# Substitutions in a nanobody directed at an Lrp/AsnC family regulator

A proline lay in a strand at the heart of the site, flanked by valine and leucine and, unlike them, lacking a backbone NH to donate. The target was an Lrp/AsnC family transcriptional regulator from Myxococcia, possibly a single domain of it, and the binder was a nanobody (VHH), numbered sequentially along its chain. All structures and binding outcomes described here were computed rather than measured.

Target sequence: MAQRSYVLAGIEGSPDRADLARLVEQLLAIDDVAFAEPLVGQFDMLITLDTQKPLETVVKRLAEVKPLCNLVPLKANPVPPRERMHRNIEKIPLKP

Starting nanobody: EVQLVESGGGLVQAGGSLRLSCVASGITISDSSLAWYRQPPGNERDWVATIFEGVIVYADSVKGRFTVSRDNAKNTLYLQMNSLEPEDTATYYCWDFFSNIWGQGTLVTVSS

The predicted pose of the binder on its target:
Amino acid sequence: MAQRSYVLAGIEGSPDRADLARLVEQLLAIDDVAFAEPLVGQFDMLITLDTQKPLETVVKRLAEVKPLCNLVPLKANPVPPRERMHRNIEKIPLKP
Amino acid sequence: EVQLVESGGGLVQAGGSLRLSCVASGITISDSSLAWYRQPPGNERDWVATIFEGVIVYADSVKGRFTVSRDNAKNTLYLQMNSLEPEDTATYYCWDFFSNIWGQGTLVTVSS
Repeated sequence: MAQRSYVLAGIEGSPDRADLARLVEQLLAIDDVAFAEPLVGQFDMLITLDTQKPLETVVKRLAEVKPLCNLVPLKANPVPPRERMHRNIEKIPLKP
Repeated sequence: EVQLVESGGGLVQAGGSLRLSCVASGITISDSSLAWYRQPPGNERDWVATIFEGVIVYADSVKGRFTVSRDNAKNTLYLQMNSLEPEDTATYYCWDFFSNIWGQGTLVTVSS
């Protein structure tokens, strides 16, 4: 079973909603990207990956997408059902 | 308690090389998502690179010139900087994503 992967990203500049919509469409055009969600917070975009490629390959492709920056690749941390704990997005650190 | 300590900064001529170190305590670097950032004088900090497990990703501005590596036995993250340019002048910080702890920074000055 492939482990789910994500990339948190910043966006350079001050994109308006139309700029964000265009960026989301650009990201979704990449075969390895399942979802792309603009965020309010320290990071500006959450990119969900659905791919059989090595994570590094996909992350390198994402690094070529202007205006993405501040990339943080992540992998899901599956917890056995009996001991599952809530370690979700609240633990994503703030950028300086 | 998590601590990150950078070292290796200094003055270097354009075209030269430097190697920065980030010694970690309170975390195991092989289990962490770590990054290098830099803050040029009078400017905002810029992302340089991230390492998470076997994945290393670089900002376009340093790609091909900078290399991230780590020594798990010494719990140390490295940034090898080659072909340095004056625009690489900055204070360089390491950062641990999971703890949100920053190092104190190490100054790199590249003269023309």

That proline, P73, belonged to a target strand running from V72 to K75, preceded by a loop and bordered by a helix bearing L55, E56 and V59. The nanobody approached mainly through CDR2, with support from CDR3 and the framework. Each design was made from, and compared with, the parent sequence, meaning the best obtained up to that point. Substitutions always refer to the binder.

## T50→V + F97→L

For binding to the target, T50→V + F97→L was predicted to be strongly detrimental. In CDR2, T50 had hydrogen-bonded to the backbone of target L71, while F97 in CDR3 had packed against target L8, F43, V72 and L74. No reliable pose remained. Valine lacks the hydroxyl and leucine the broad ring, so either loss could have been responsible.

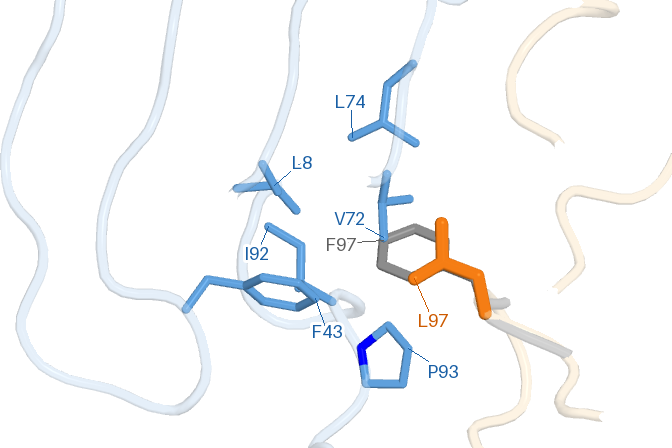
F97→L on the parent's pose near target L8, F43, V72 and L74, with the old side chain gray, the new one orange and target residues blue. Only one of the repeated predictions is pictured each time, with dashes for its possible hydrogen bonds; the description keeps to bonds found in a majority of the models.

## I56→T + V57→T

The binder was modified through I56→T + V57→T, both in CDR2, and its predicted affinity fell sharply. I56 had only grazed target E56 and K60, whereas V57 had rested on target V59 and L71. The complex could no longer be placed with confidence, perhaps because threonine brought a hydroxyl into the nonpolar contact at position 57.

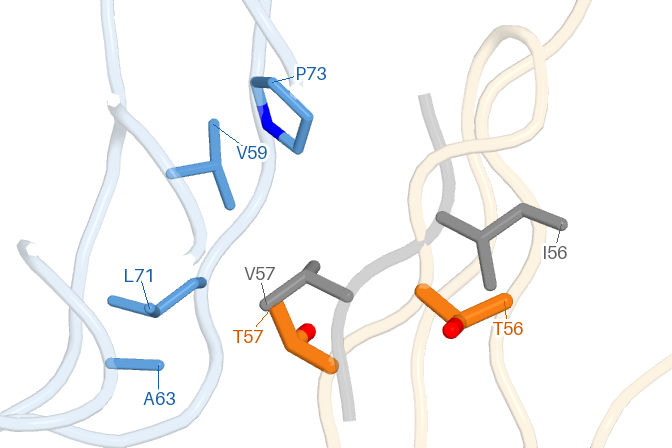
V57→T and I56→T with target V59, A63, L71 and P73.

## S33→W + F97→M

Once S33→W + F97→M was introduced, the nanobody was predicted to be a much weaker binder, with no dependable pose. S33 in CDR1 had lain lightly against target V72 and P73, where tryptophan may have been too large. Flexible methionine may also have been a poor replacement for the ring of F97.

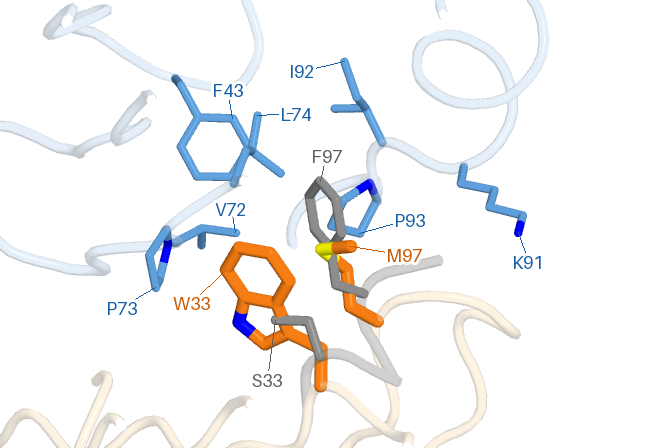
F97→M and S33→W with target F43, V72, P73 and L74.

## I56→H + N100→Q

Against the target, I56→H + N100→Q made for a better binder in the prediction. Where isoleucine had scarcely touched, H56 hydrogen-bonded to target E56, including through the backbone. In CDR3, N100 had held no steady contact, but glutamine, one methylene longer, reached target Q42 with a hydrogen bond. Either gain could have contributed, and this design became the parent sequence.

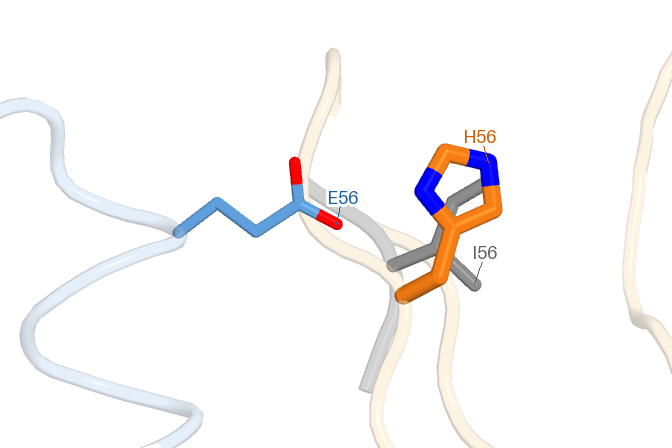
I56→H beside target E56.

## H56→K + Q100→D

For binding, H56→K + Q100→D was computed to be detrimental. K56 kept no stable contact, although its charge might seem to suit target E56. D100 gave up the hydrogen bond to target Q42 and lay against target K75 in a different pose. Complementary charges apparently did not replace the specific hydrogen bonds, and the parent was retained.

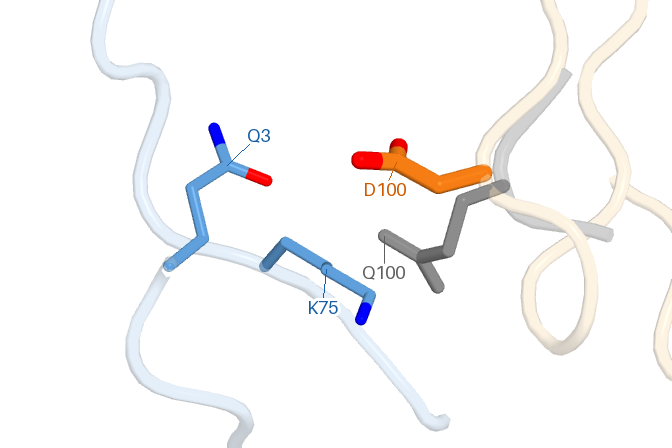
Q100→D near target Q3 and K75, with the old binder laid onto the new pose.

## I29→V + S33→N

With I29→V + S33→N, both in CDR1, the modelled affinity rose. Position 29 made no lasting target contact before or after. N33, however, turned the glancing contact of serine into a hydrogen bond with the backbone of target P73, whose carbonyl can accept one from an amide. This was the likelier source of the gain, though it was not isolated. Both substitutions were carried forward.

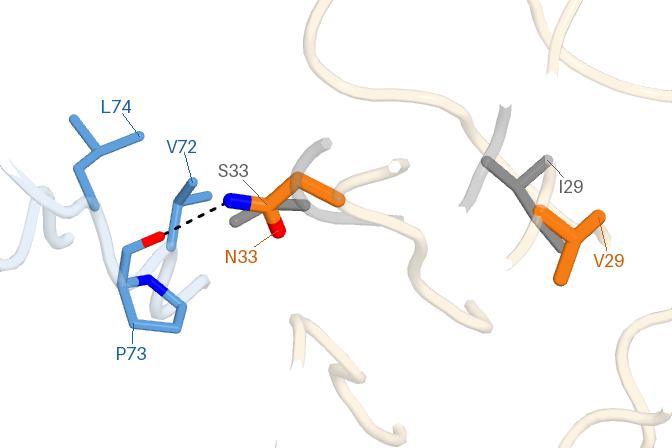
S33→N and I29→V with target V72, P73 and L74.

## G54→D + H56→T

Once G54→D + H56→T was introduced into CDR2, the nanobody became a tighter binder in the model. G54 had merely brushed target E56, whereas D54 formed a salt bridge with target K75, already paired with binder E53. T56 preserved the hydrogen bonding of histidine to target E56, which suggested that V57→T had been the liability in the earlier double-threonine design. This became the new parent sequence.

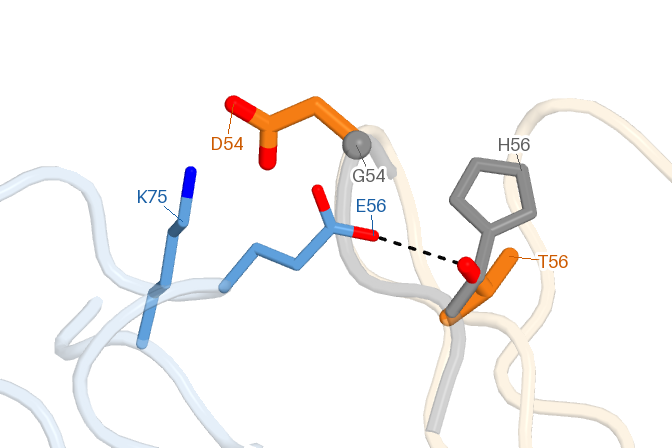
H56→T and G54→D with target E56 and K75.

## V57→I + F97→L

V57→I + F97→L made for a far worse predicted binder, for which no convincing pose emerged. Both substitutions preserved hydrophobicity but altered shape. Isoleucine added bulk where valine had met target V59 and L71, and leucine removed the ring that had covered target L8, F43, V72 and L74. Nonpolar character alone appeared insufficient at one or both sites.

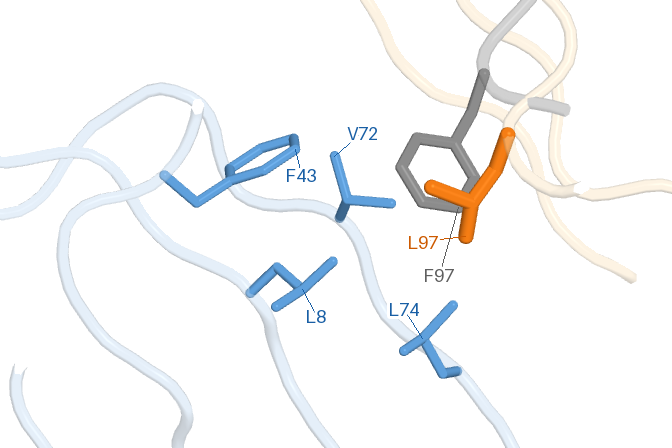
F97→L among target L8, F43, V72 and L74.

## T50→Y + F52→W

For binding to the target, T50→Y + F52→W was predicted to be highly detrimental, leaving the pose unresolved. T50 had bonded to the backbone of target L71, and F52, also in CDR2, had lain over target P73 and L74. Enlarging both probably crowded the strand, and the tyrosine hydroxyl would lie too far out to stand in for that of threonine.

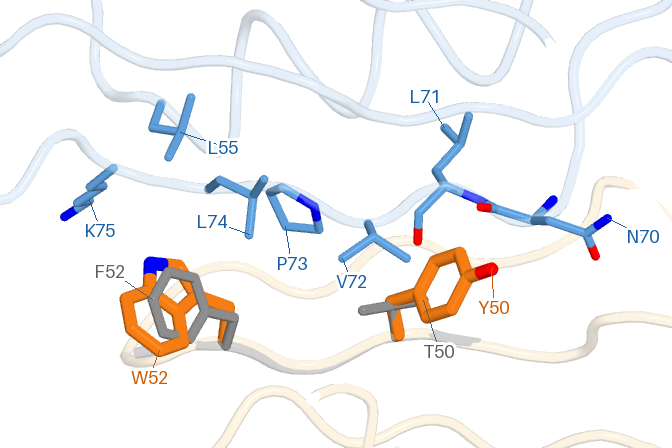
F52→W and T50→Y on the parent's pose, beside target L71, V72, P73 and L74.

## E53→P + D54→S

When the binder was modified through E53→P + D54→S, its computed affinity dropped steeply and no trustworthy pose was found. Both acidic residues had formed salt bridges with target K75, and neither replacement carried a charge. Proline may additionally have distorted the CDR2 turn.

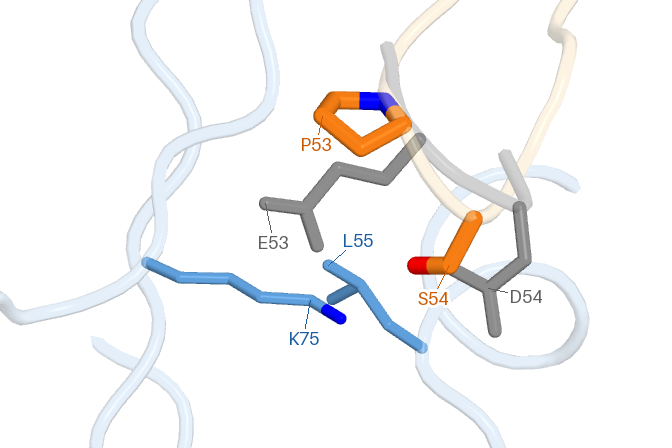
D54→S and E53→P on the parent's pose, near target L55 and K75.

## V55→P + Q100→E

Once V55→P + Q100→E was introduced, the nanobody was expected to bind far more weakly and lacked a credible pose. V55 in CDR2 had packed between target L55, E56 and V59 on the helix and P73 on the strand, a fit that proline's constrained backbone may have disturbed. Glutamate also removed the amide with which Q100 had bonded to target Q42.

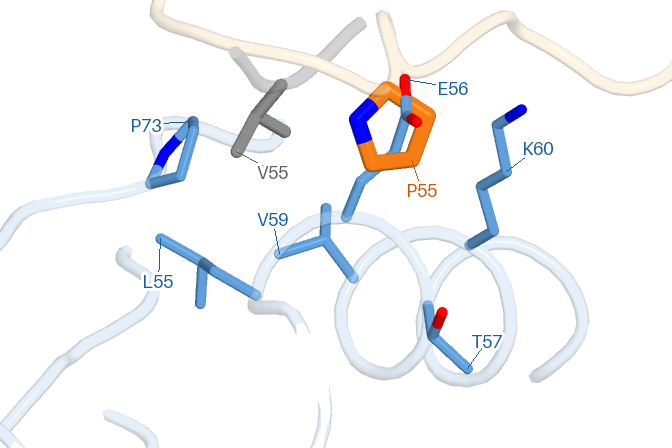
V55→P on the parent's pose, among target L55, E56, V59 and P73.

## N33→K + T56→V

Against the target, N33→K + T56→V made for a much poorer binder in the model, with no settled pose. N33 had bonded to the backbone of target P73, and lysine was perhaps too long to do likewise. Valine retained the shape of T56 but lacked a hydroxyl to offer target E56.

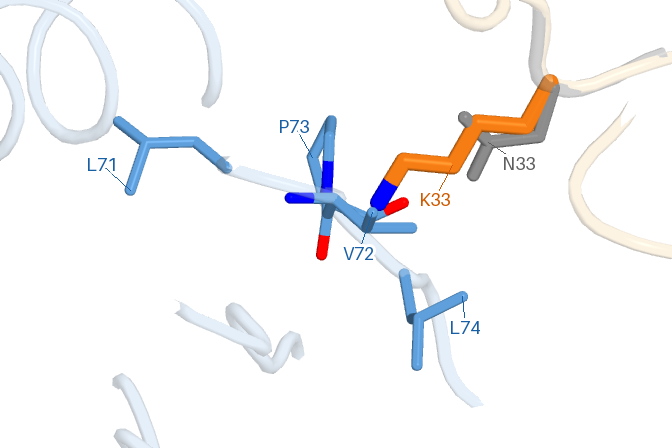
N33→K on the parent's pose, beside target L71, V72, P73 and L74.

## F52→V + D54→Y

For binding, F52→V + D54→Y was computed to be severely detrimental, and the binder could not be reliably positioned. Valine offered much less surface than the ring that had covered target P73 and L74, while tyrosine could not reproduce the salt bridge to target K75. Either deficit might have sufficed.

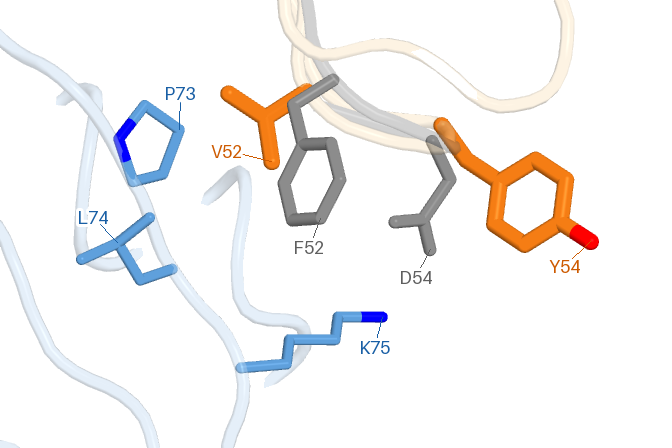
F52→V and D54→Y on the parent's pose, with target P73, L74 and K75.

## Y58→R + W95→L

The binder was modified through Y58→R + W95→L, and its predicted affinity fell greatly, with no assured pose remaining. Y58 in CDR2 had only skimmed target A63, as had W95 in CDR3 with target Q42, F43 and V72. Such light contacts did not explain the loss, although these aromatic residues may have supported the binder's own loops.

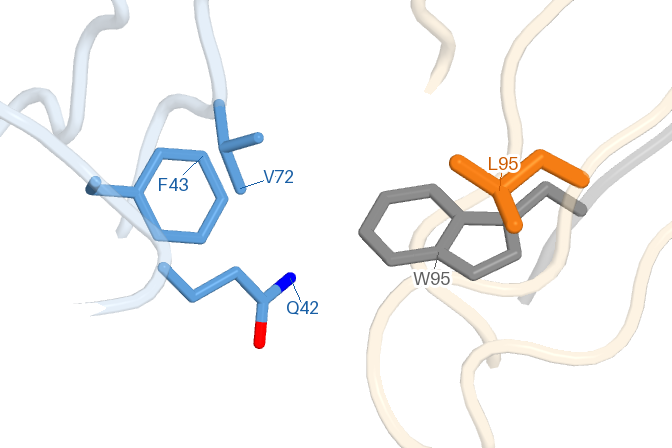
W95→L near target Q42, F43 and V72.

## T50→S + T56→Y

Once T50→S + T56→Y was introduced, the nanobody became a weaker binder by prediction. S50 maintained the hydrogen bond to the backbone of target L71. Y56 kept the backbone hydrogen bond to target E56 but lost the side-chain bonding of threonine. That loss was the more visible explanation, though the methyl group missing from position 50 may also have mattered.

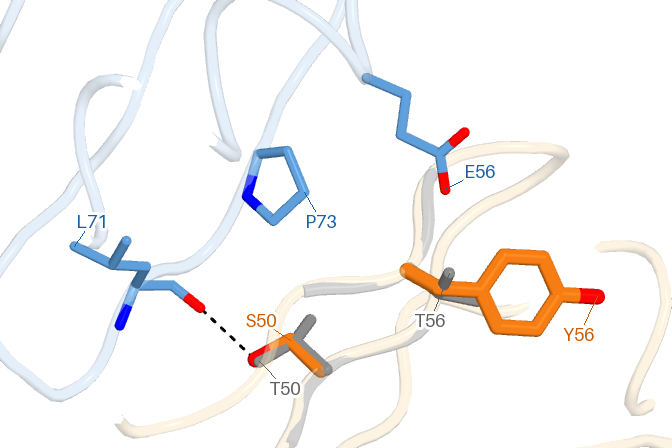
T56→Y and T50→S with target E56, L71 and P73.

## N33→D + D54→Y

N33→D + D54→Y made for a far worse binder in the computation, which yielded no firm pose. Aspartate matches asparagine in size but cannot ordinarily donate a hydrogen bond to the backbone carbonyl of target P73. Tyrosine again removed the charge with which D54 had engaged target K75.

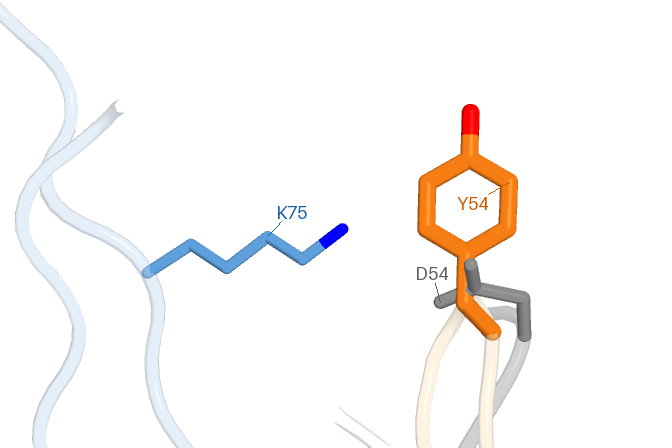
D54→Y on the parent's pose, beside target K75.

## D54→L + Y58→F

For binding to the target, D54→L + Y58→F was predicted to be detrimental. L54 exchanged the salt bridge to target K75 for a faint contact with target E56, and binder T56 lost its backbone hydrogen bond to that glutamate. F58 skimmed target A63 just as tyrosine had, so position 54 was the more probable cause.

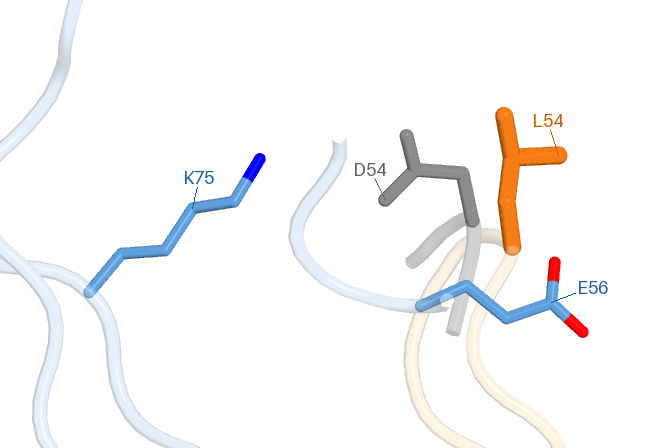
D54→L with target E56 and K75.

## V57→I + Q100→N

Through V57→I + Q100→N, the modelled affinity of the binder fell steeply. I57 still packed against target V59 and L71 and now also met target P73, while the shorter N100 lost the hydrogen bond to target Q42 and only grazed it. These changes did not fully account for so large a decline, although the extra bulk at position 57 may have strained the fit.

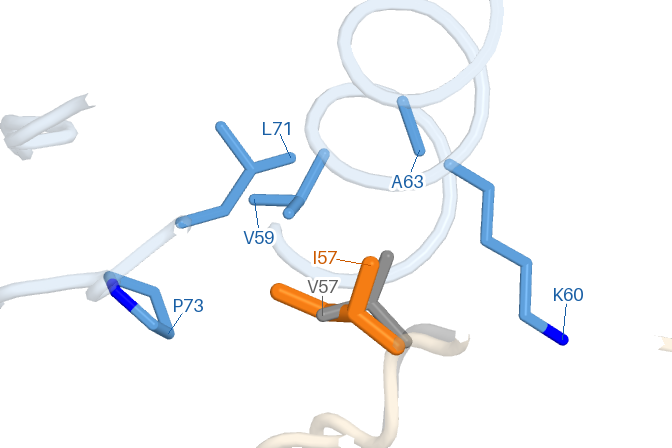
V57→I among target V59, A63, L71 and P73.

## V55→P + V57→S

Once V55→P + V57→S was introduced, the nanobody was predicted to be a far weaker binder, without a well-defined pose. The two valines had together covered target L55, E56, V59, L71 and P73. Proline constrains the backbone and serine is small and polar, so this largely hydrophobic contact was probably compromised.

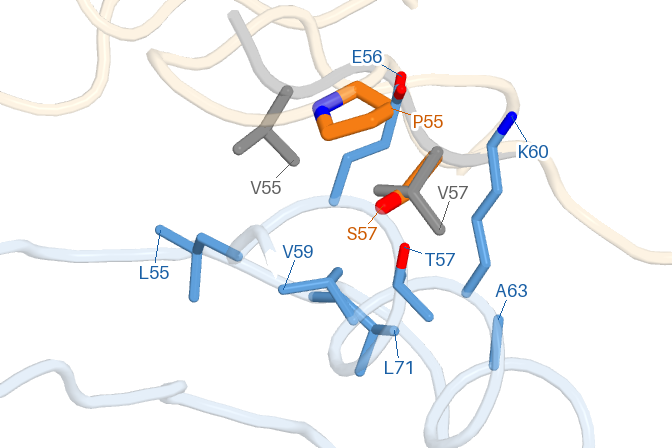
V57→S and V55→P on the parent's pose, with target L55, E56, V59 and L71.

## The resulting sequence and the demands of the site

The best design overall was the one produced by G54→D + H56→T. Relative to the start it carried I29→V + S33→N + G54→D + I56→T + N100→Q, and it was predicted to bind far better, with a confidently modelled interface.

Final nanobody: EVQLVESGGGLVQAGGSLRLSCVASGITVSDSNLAWYRQPPGNERDWVATIFEDVTVYADSVKGRFTVSRDNAKNTLYLQMNSLEPEDTATYYCWDFFSQIWGQGTLVTVSS

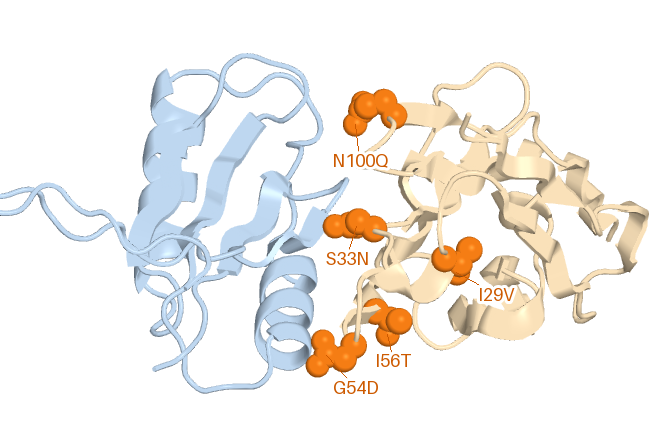
The whole final complex, with the target pale blue, the binder pale orange and side chains differing from the start shown as orange spheres.

Because substitutions came in pairs, the preferences at individual positions remained inferences. The predictions favored a closely fitted nonpolar center: binder F52 over target P73 and L74, F97 against target L8, F43, V72 and L74, and valines at 55 and 57 against the target helix and neighboring P73 and L71. In the framework, which was never varied, W47 packed on target C69, N70 and L71, and Y37 hydrogen-bonded to target N70.

Around this center, the predictions favored polar side chains of suitable reach. These were asparagine at binder position 33 and threonine at 50 for the target backbone at P73 and L71, threonine or histidine at 56 for target E56, glutamine at 100 for target Q42, and acidic residues at 53 and 54 for target K75.

The predictions argued against resizing F52, V57 or F97, making position 57 polar, placing proline at 53 or 55, removing the acidic pair, or putting charged or bulky residues at the hydrogen-bonding positions. They also counseled caution in replacing binder Y58 and W95 together, however light their contacts with the target.